The target is 5-formyltetrahydrofolate cyclo-ligase from Hyphomicrobiales incertae sedis, with the sequence: MKIALRSALPDAEAAAAATAAAAHAIQLLGDVKGKTVSLYMPIKGELDPAPLAVKLRTAGAIAALPRVTAGDEPMAFRAWLAGDPLDKGFGGIREPAASAPEVVPDIVLVPLAAFDRRGFRIGYGKGHFDRTLGPLARGQRPFLLGYAYALQEVEEVPRELHDVPLDAVVTETEIIHCNPARDGV

The starting design is a 64-residue minibinder: QSRAELIEVYREAMNEFLRGNRDKEAFADFLAFMDKVLEEDPNLTAETFRRKIDEYVAEFRARQ

Predicted starting complex, target first:
Amino acid sequence: MKIALRSALPDAEAAAAATAAAAHAIQLLGDVKGKTVSLYMPIKGELDPAPLAVKLRTAGAIAALPRVTAGDEPMAFRAWLAGDPLDKGFGGIREPAASAPEVVPDIVLVPLAAFDRRGFRIGYGKGHFDRTLGPLARGQRPFLLGYAYALQEVEEVPRELHDVPLDAVVTETEIIHCNPARDGV
Amino acid sequence: QSRAELIEVYREAMNEFLRGNRDKEAFADFLAFMDKVLEEDPNLTAETFRRKIDEYVAEFRARQ
């Protein structure tokens, strides 16, 4: 996996950023009791959502993780309790067992390589999230939360037809409420 | 060289690359290059980082 400057961060700095971003996310999301929140298993260099997972579970949310499905189909989301076993999935990324209950998320944390303030993002490689977010948004759209280091912000992501914008991005330094609809500002 | 200066070089490079290139795979390769430069040179200066980035981009464009 090819990773930005974030992979060179000292462990203590990365941990502090993860803690700060978790606080911003909780502030943004408000009351999450009973809501299903899809997290992700970070690859090297991604902002680690583990501190947020702890806060969400304490607040009574249901944690979920995506699981890669067959072919080019959208990923499924499955419930994930603390300590549940994880399979080694596509590209070596840990994922919930196929037997774990499938859920429909209310909130989806979306990892990314780069984002802009309009809520458009560049993801990694194989497009699993891209194929998942379109169908998900056409159904009962969840809150789409980009979860990233501040340094991953760019001025403008090249936009493609049918790109699904994020609703917000949280970083270690701020909460960004995204506004894609009006002139790209 | 301060880490803040290296971060700014990195962010500027991301923005310039994206203005000139819409290929997500090429962007991921560019990020990997910049990360490798940072990991391999603990004494990297912003000036040297900019120079290595410029060389990479020139080589990338020559192959297009």

The site spans the target's N-terminal segment, a largely nonpolar patch around Ala113, Ala114, Ile122 and Tyr124, and the stretch from Ala150 to Leu161. Binder helix 1 runs from target Leu5 to Val154 and Pro158, while helix 2 meets the nonpolar patch and the N-terminal segment. All complexes are modeled, and the binding outcomes drawn from them are predictions, not measurements. Each step is compared with the parent sequence, meaning the best design up to that point.

## Step 1: K24A

Binder Lys24, in helix 2, rests against target Ile122. K24A is expected to improve binding and enters the parent sequence. Alanine still touches Ile122, and the binder shifts, bringing its Tyr10, Phe27 and Ala28 against target Leu151, Ala113 and Tyr124, respectively. Binder Asp35 loses contacts with the target's N-terminal segment. The gain may come from this repositioning more than from alanine itself.

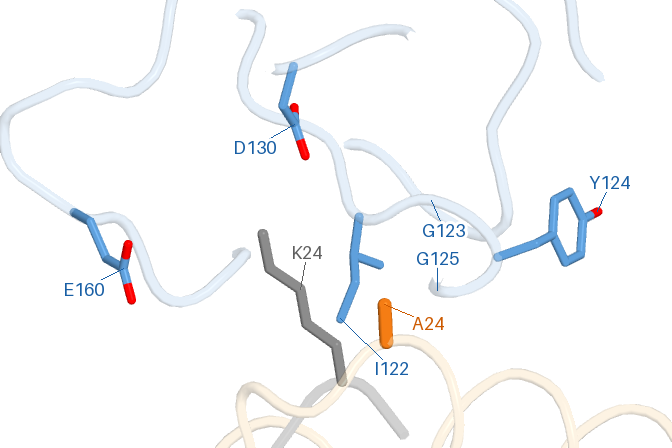
K24A is shown with the old side chain in gray, the new one in orange, and target residues including Ile122 and Tyr124 in blue. Throughout, dashed lines are the polar contacts of just the one model drawn; the description keeps to bonds found in a majority of the models.

## Step 2: L31F/D35M

In helix 2, binder Leu31 touches target Ala113, while Asp35 now has no stable partner. L31F/D35M is evaluated for its effect on binding, and the prediction is unfavorable, so the parent sequence stands. Phe31 reaches target Ala113, Tyr124 and Gln152, and Met35 meets target Leu9. However, the binder moves and loses contacts elsewhere, including the salt bridge from its Arg19 to target Glu155. These losses may outweigh the added packing, though neither mutation can be blamed alone.

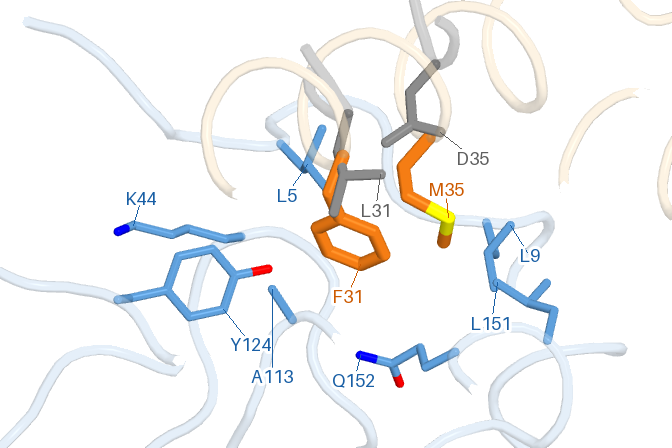
L31F/D35M is shown with target Leu9, Ala113, Tyr124 and Gln152.

## Step 3: A28L/D35E

Binder Ala28 lies against target Tyr124, and Asp35, further along helix 2, remains unengaged. In the models, A28L/D35E appears to improve binding, and both mutations are carried forward. Glu35 hydrogen-bonds to the backbone and side chain of target Ser7, whereas Leu28 only grazes the patch around target Ile122 and Tyr124. The binder shifts again, moving its Ala24 from target Ile122 to Leu161. Glutamate's longer reach is a plausible cause, but the two mutations are not tested separately.

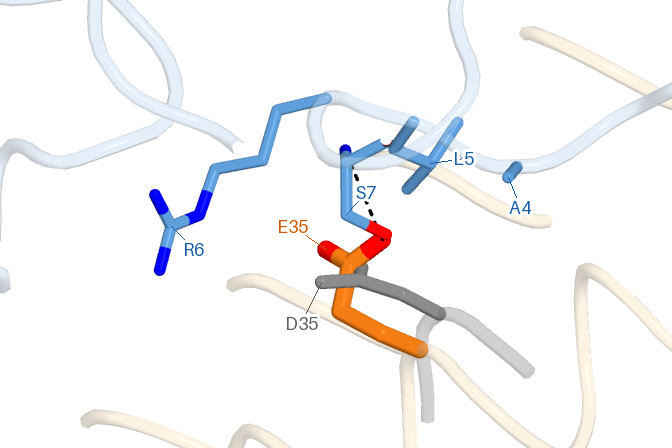
D35E is shown with target Ala4, Leu5, Arg6 and Ser7.

## Step 4: R11K

Binder Arg11, in helix 1, leans on target Leu151. Carrying R11K, the binder is predicted to attach about as firmly as before, and the parent sequence is unchanged. Lysine keeps the contact, probably because both side chains offer a similar hydrocarbon stem.

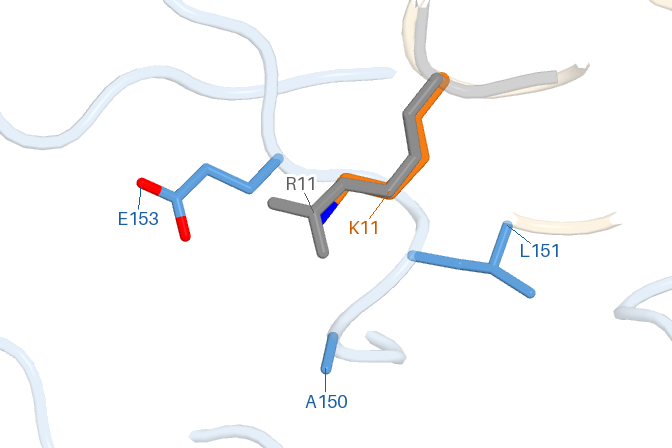
R11K is shown with target Ala150, Leu151 and Glu153.

## Step 5: F27A/L38Y

In helix 2, binder Phe27 sits against target Ala114 and Ile122, while Leu38 makes no consistent contact. F27A/L38Y is expected to weaken binding greatly and is discarded. Ala27 only brushes Ile122, and Tyr38 meets target Leu5 and Ala8. Removing the aromatic ring from the nonpolar patch is the likely cost, although the tyrosine may contribute.

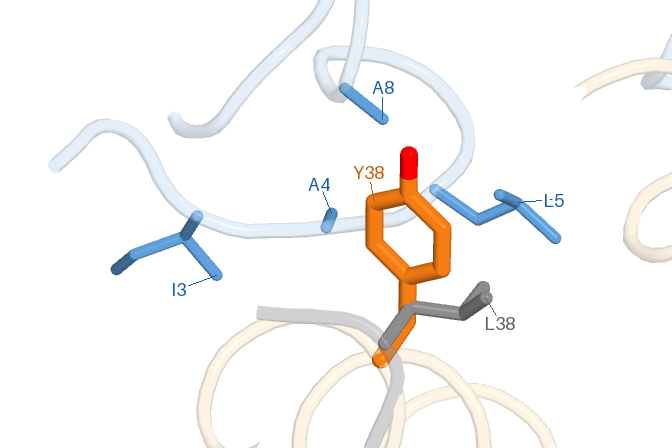
L38Y is shown with target Ile3, Ala4, Leu5 and Ala8.

## Step 6: M14L/N15F

In helix 1, binder Met14 contacts target Val154, and Asn15 lies against target Glu155 and hydrogen-bonds to its backbone. When M14L/N15F is evaluated for binding, the prediction is strongly unfavorable, and the parent sequence is retained. The binder cannot be placed reliably, so its new contacts are unknown. A phenylalanine side chain cannot form asparagine's hydrogen bond, which may matter, but the role of Leu14 is unresolved.

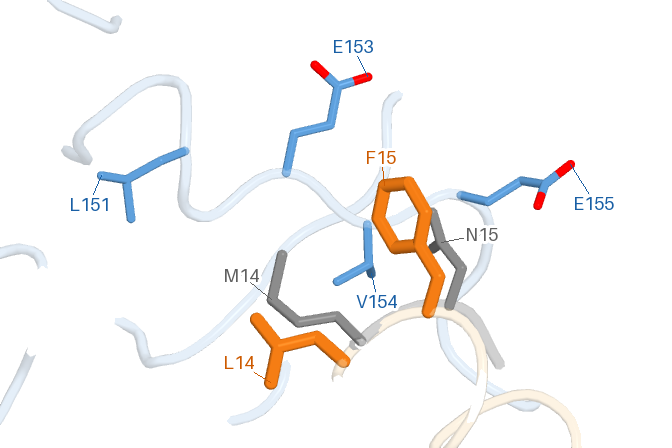
M14L/N15F is shown with target Leu151, Glu153, Val154 and Glu155.

## Step 7: N15G

N15G removes the binder side chain that bonds to the backbone of target Glu155. The mutation appears to impair predicted binding severely and is not kept. Gly15 has no lasting contact, although binder Met14 gains one with target Gln152. The lost hydrogen bond is a likely cause, and glycine may also destabilize helix 1.

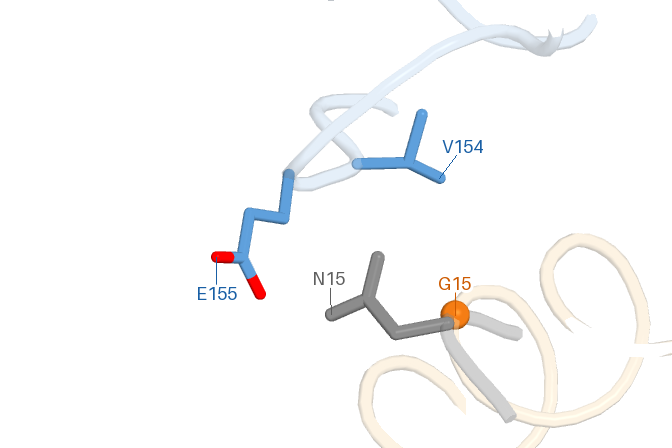
N15G is shown with target Val154 and Glu155.

## Step 8: E39F

Binder Glu39, in helix 2, forms a salt bridge with target Lys44. With E39F, the binder is expected to hold the target about equally well, so glutamate stays. Phe39 rests on target Ser7, and binder Lys36 reaches target Ile3. Either the new packing offsets the lost salt bridge, or that bridge contributes little.

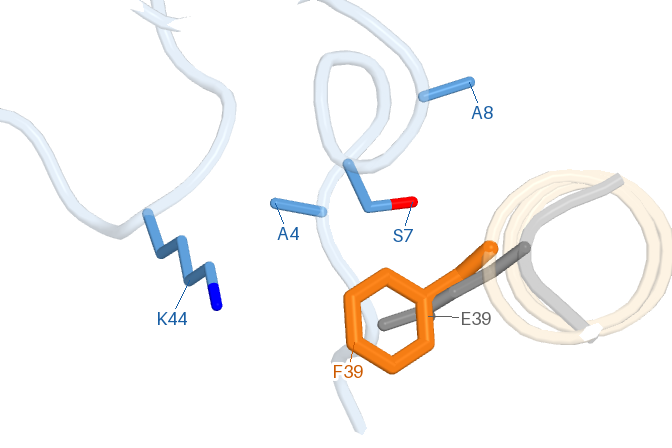
E39F is shown with target Ala4, Ser7, Ala8 and Lys44.

## Step 9: N15H

N15H puts a polar ring in place of the binder amide that bonds to the backbone of target Glu155. It is expected to weaken binding sharply and is dropped. His15 touches target Val154 and Glu155 but lacks the hydrogen bond. Since histidine and glycine both fare poorly, that bond probably matters more than simply filling the space.

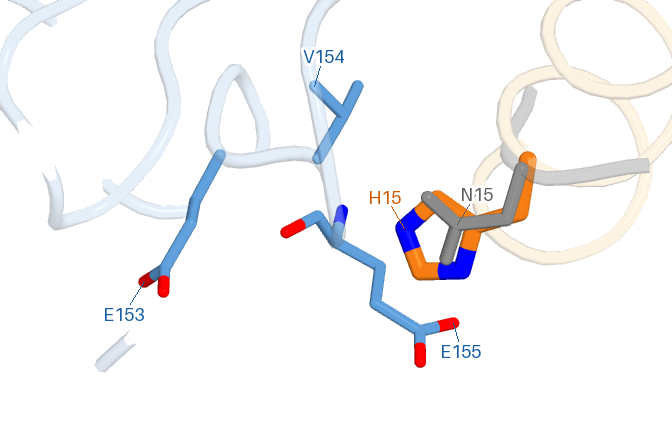
N15H is shown with target Glu153, Val154 and Glu155.

## Step 10: R22N/L44F

Both positions lie in binder loops. Arg22 contacts target Pro158 and Glu160, forming a salt bridge with the latter, while Leu44 has no regular partner on the target. The computed effect of R22N/L44F on binding is roughly neutral, and neither mutation is adopted. Asn22 touches the same residues without the salt bridge, and Phe44 remains unengaged. This suggests that the charge pair is dispensable.

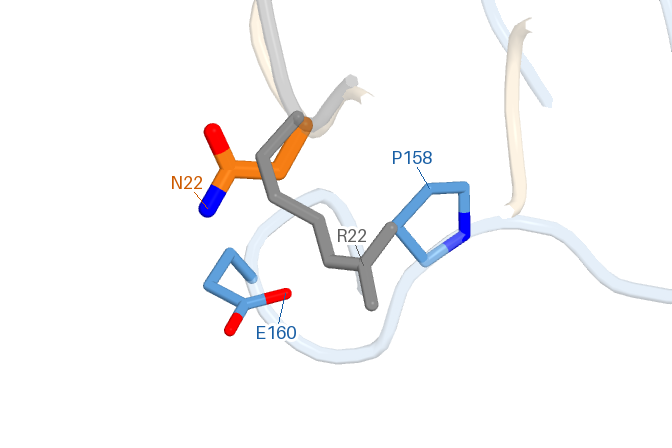
R22N is shown with target Pro158 and Glu160.

## Step 11: F27Q

F27Q replaces the helix 2 ring that covers target Ala114 and Ile122 with a polar amide. In the models it appears to impair binding severely, so the parent sequence keeps Phe27. No dependable binding arrangement emerges from which to read contacts. Together with step 5, this single mutation suggests that the patch needs a large hydrophobic partner.

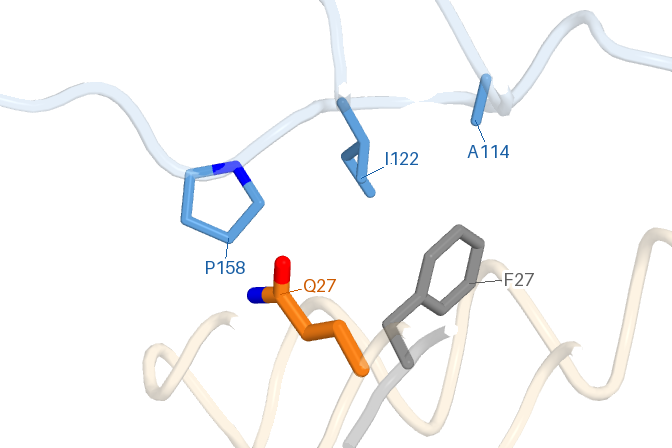
F27Q is shown with target Ala114, Ile122 and Pro158.

## Step 12: I7F/R22K

Binder Ile7, in helix 1, only skims target Leu151, while loop residue Arg22 touches target Pro158 and pairs with Glu160. Carrying I7F/R22K, the binder is predicted to attach with similar firmness, and the parent sequence stands. Phe7 contacts target Ala8, Leu9 and Leu151, and Lys22 preserves the loop's packing but not its salt bridge. The two effects may cancel, or both may be small.

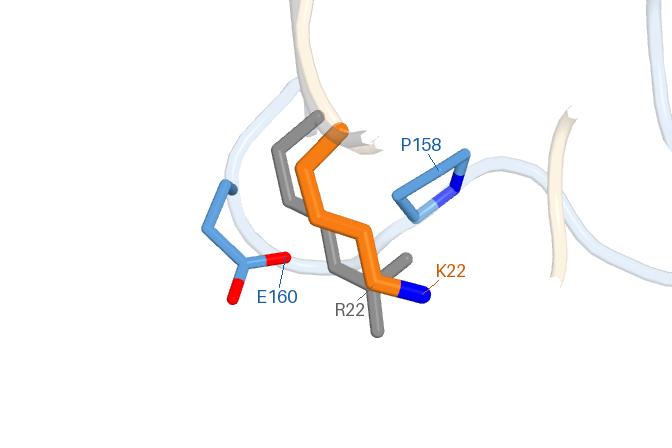
R22K is shown with target Pro158 and Glu160.

## Step 13: L6F

Binder Leu6, in helix 1, has no persistent contact with the target. L6F is expected to improve binding and joins the parent sequence. Phe6 reaches target Ile3, while binder Arg3 loses its salt bridge to target Glu13. The larger ring probably buries nonpolar surface that leucine cannot reach, outweighing that loss.

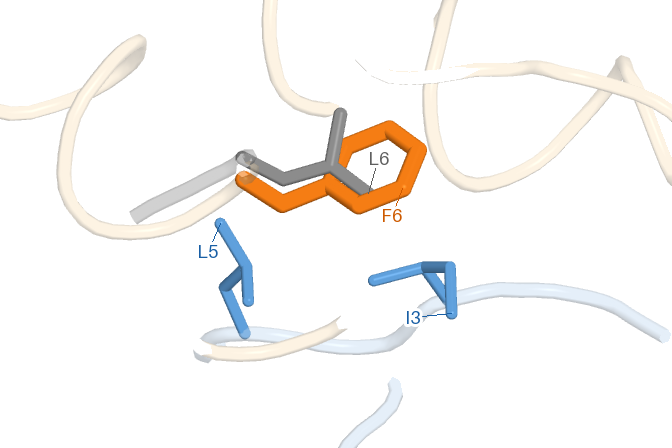
L6F is shown with target Ile3 and Leu5.

## Step 14: A24R

Binder Ala24, in helix 2, now touches target Leu161. A24R is evaluated for its effect on binding, and the prediction is about neutral, so alanine remains. Arg24 lies against target Ile122, while binder Arg22 loses its hold on target Glu160, possibly an even trade. Tolerance of arginine suggests that length or positive charge alone does not explain step 1.

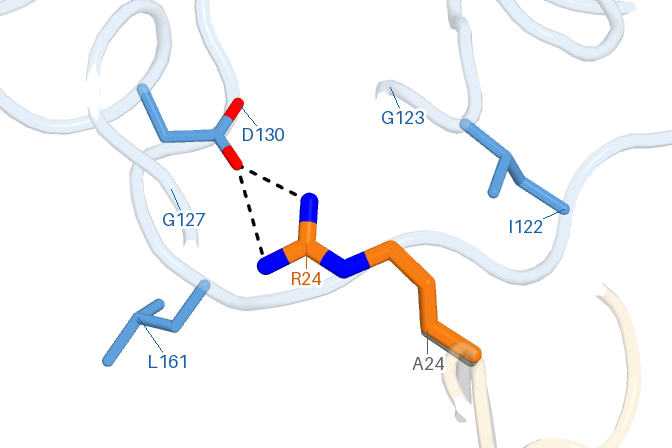
A24R is shown with target Ile122, Asp130 and Leu161.

## Step 15: R3Y

Binder Arg3, early in helix 1, now hydrogen-bonds to the backbone of target Ala4 and rests on target Leu5. R3Y appears to impair modeled binding and is rejected. Tyr3 touches target Ala8 instead, which is probably a poor substitute for the hydrogen bond and the leucine contact.

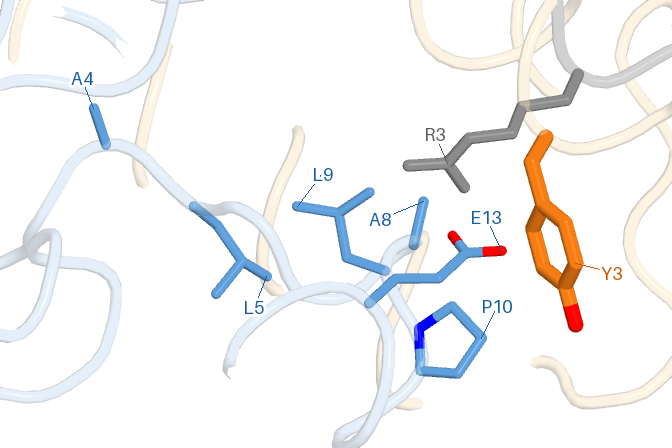
R3Y is shown with target Ala4, Leu5, Ala8 and Glu13.

## Step 16: A24Q

A24Q places an uncharged polar side chain in helix 2, where binder Ala24 meets target Leu161. With this mutation, the binder is predicted to attach about as firmly, and the parent sequence is kept. Gln24 contacts target Ile122, while binder Arg22 trades packing against target Glu160 for a hydrogen bond to the backbone of target Arg159. Position 24 again seems permissive in this background.

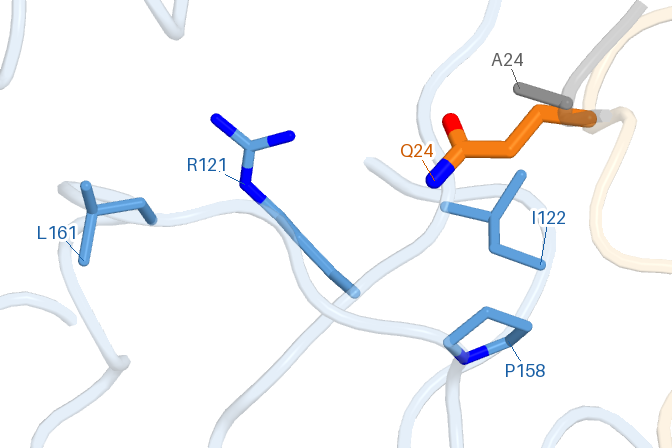
A24Q is shown with target Arg121, Ile122, Pro158 and Leu161.

## Final design and interface requirements

The best design carries L6F/K24A/A28L/D35E and is predicted to bind far better than the starting design, with a confidently modeled interface. Its sequence is: QSRAEFIEVYREAMNEFLRGNRDAEAFLDFLAFMEKVLEEDPNLTAETFRRKIDEYVAEFRARQ

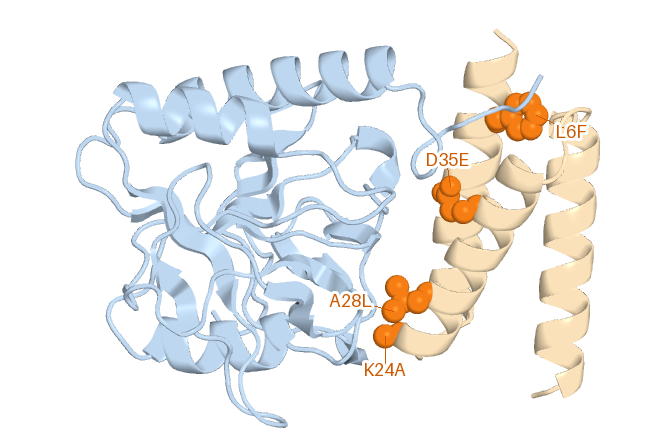
The final complex is shown with the target in pale blue, the binder in pale orange, and the L6F/K24A/A28L/D35E side chains as orange spheres.

The predictions most clearly favor two binder residues: asparagine at 15, bonded to the backbone of target Glu155, and a large hydrophobic side chain, here phenylalanine, at 27 against target Ala114 and Ile122. Binder Tyr10, Met14 and Leu18 extend the modeled nonpolar interface over target Leu5, Leu151, Val154 and Pro158, although none is tested alone.

Along the target's N-terminal segment, the models favor an aromatic ring at binder position 6 against target Ile3, and arginine at 3 bonded to the backbone of target Ala4. Glutamate at 35, which engages target Arg6 and Ser7 in the final model, is favored jointly with leucine at 28 beside target Tyr124. At binder position 24, alanine is preferred to the original lysine, though arginine and glutamine later match it. Positions 7, 11, 22 and 39 tolerate the mutations tried.

The predictions argue against glycine or histidine at 15, glutamine at 27 and tyrosine at 3, as well as the pairs M14L/N15F, F27A/L38Y and L31F/D35M. Overall, they favor covering the target's nonpolar patches and preserving well-placed hydrogen bonds to its backbone over adding bulk or retaining every salt bridge.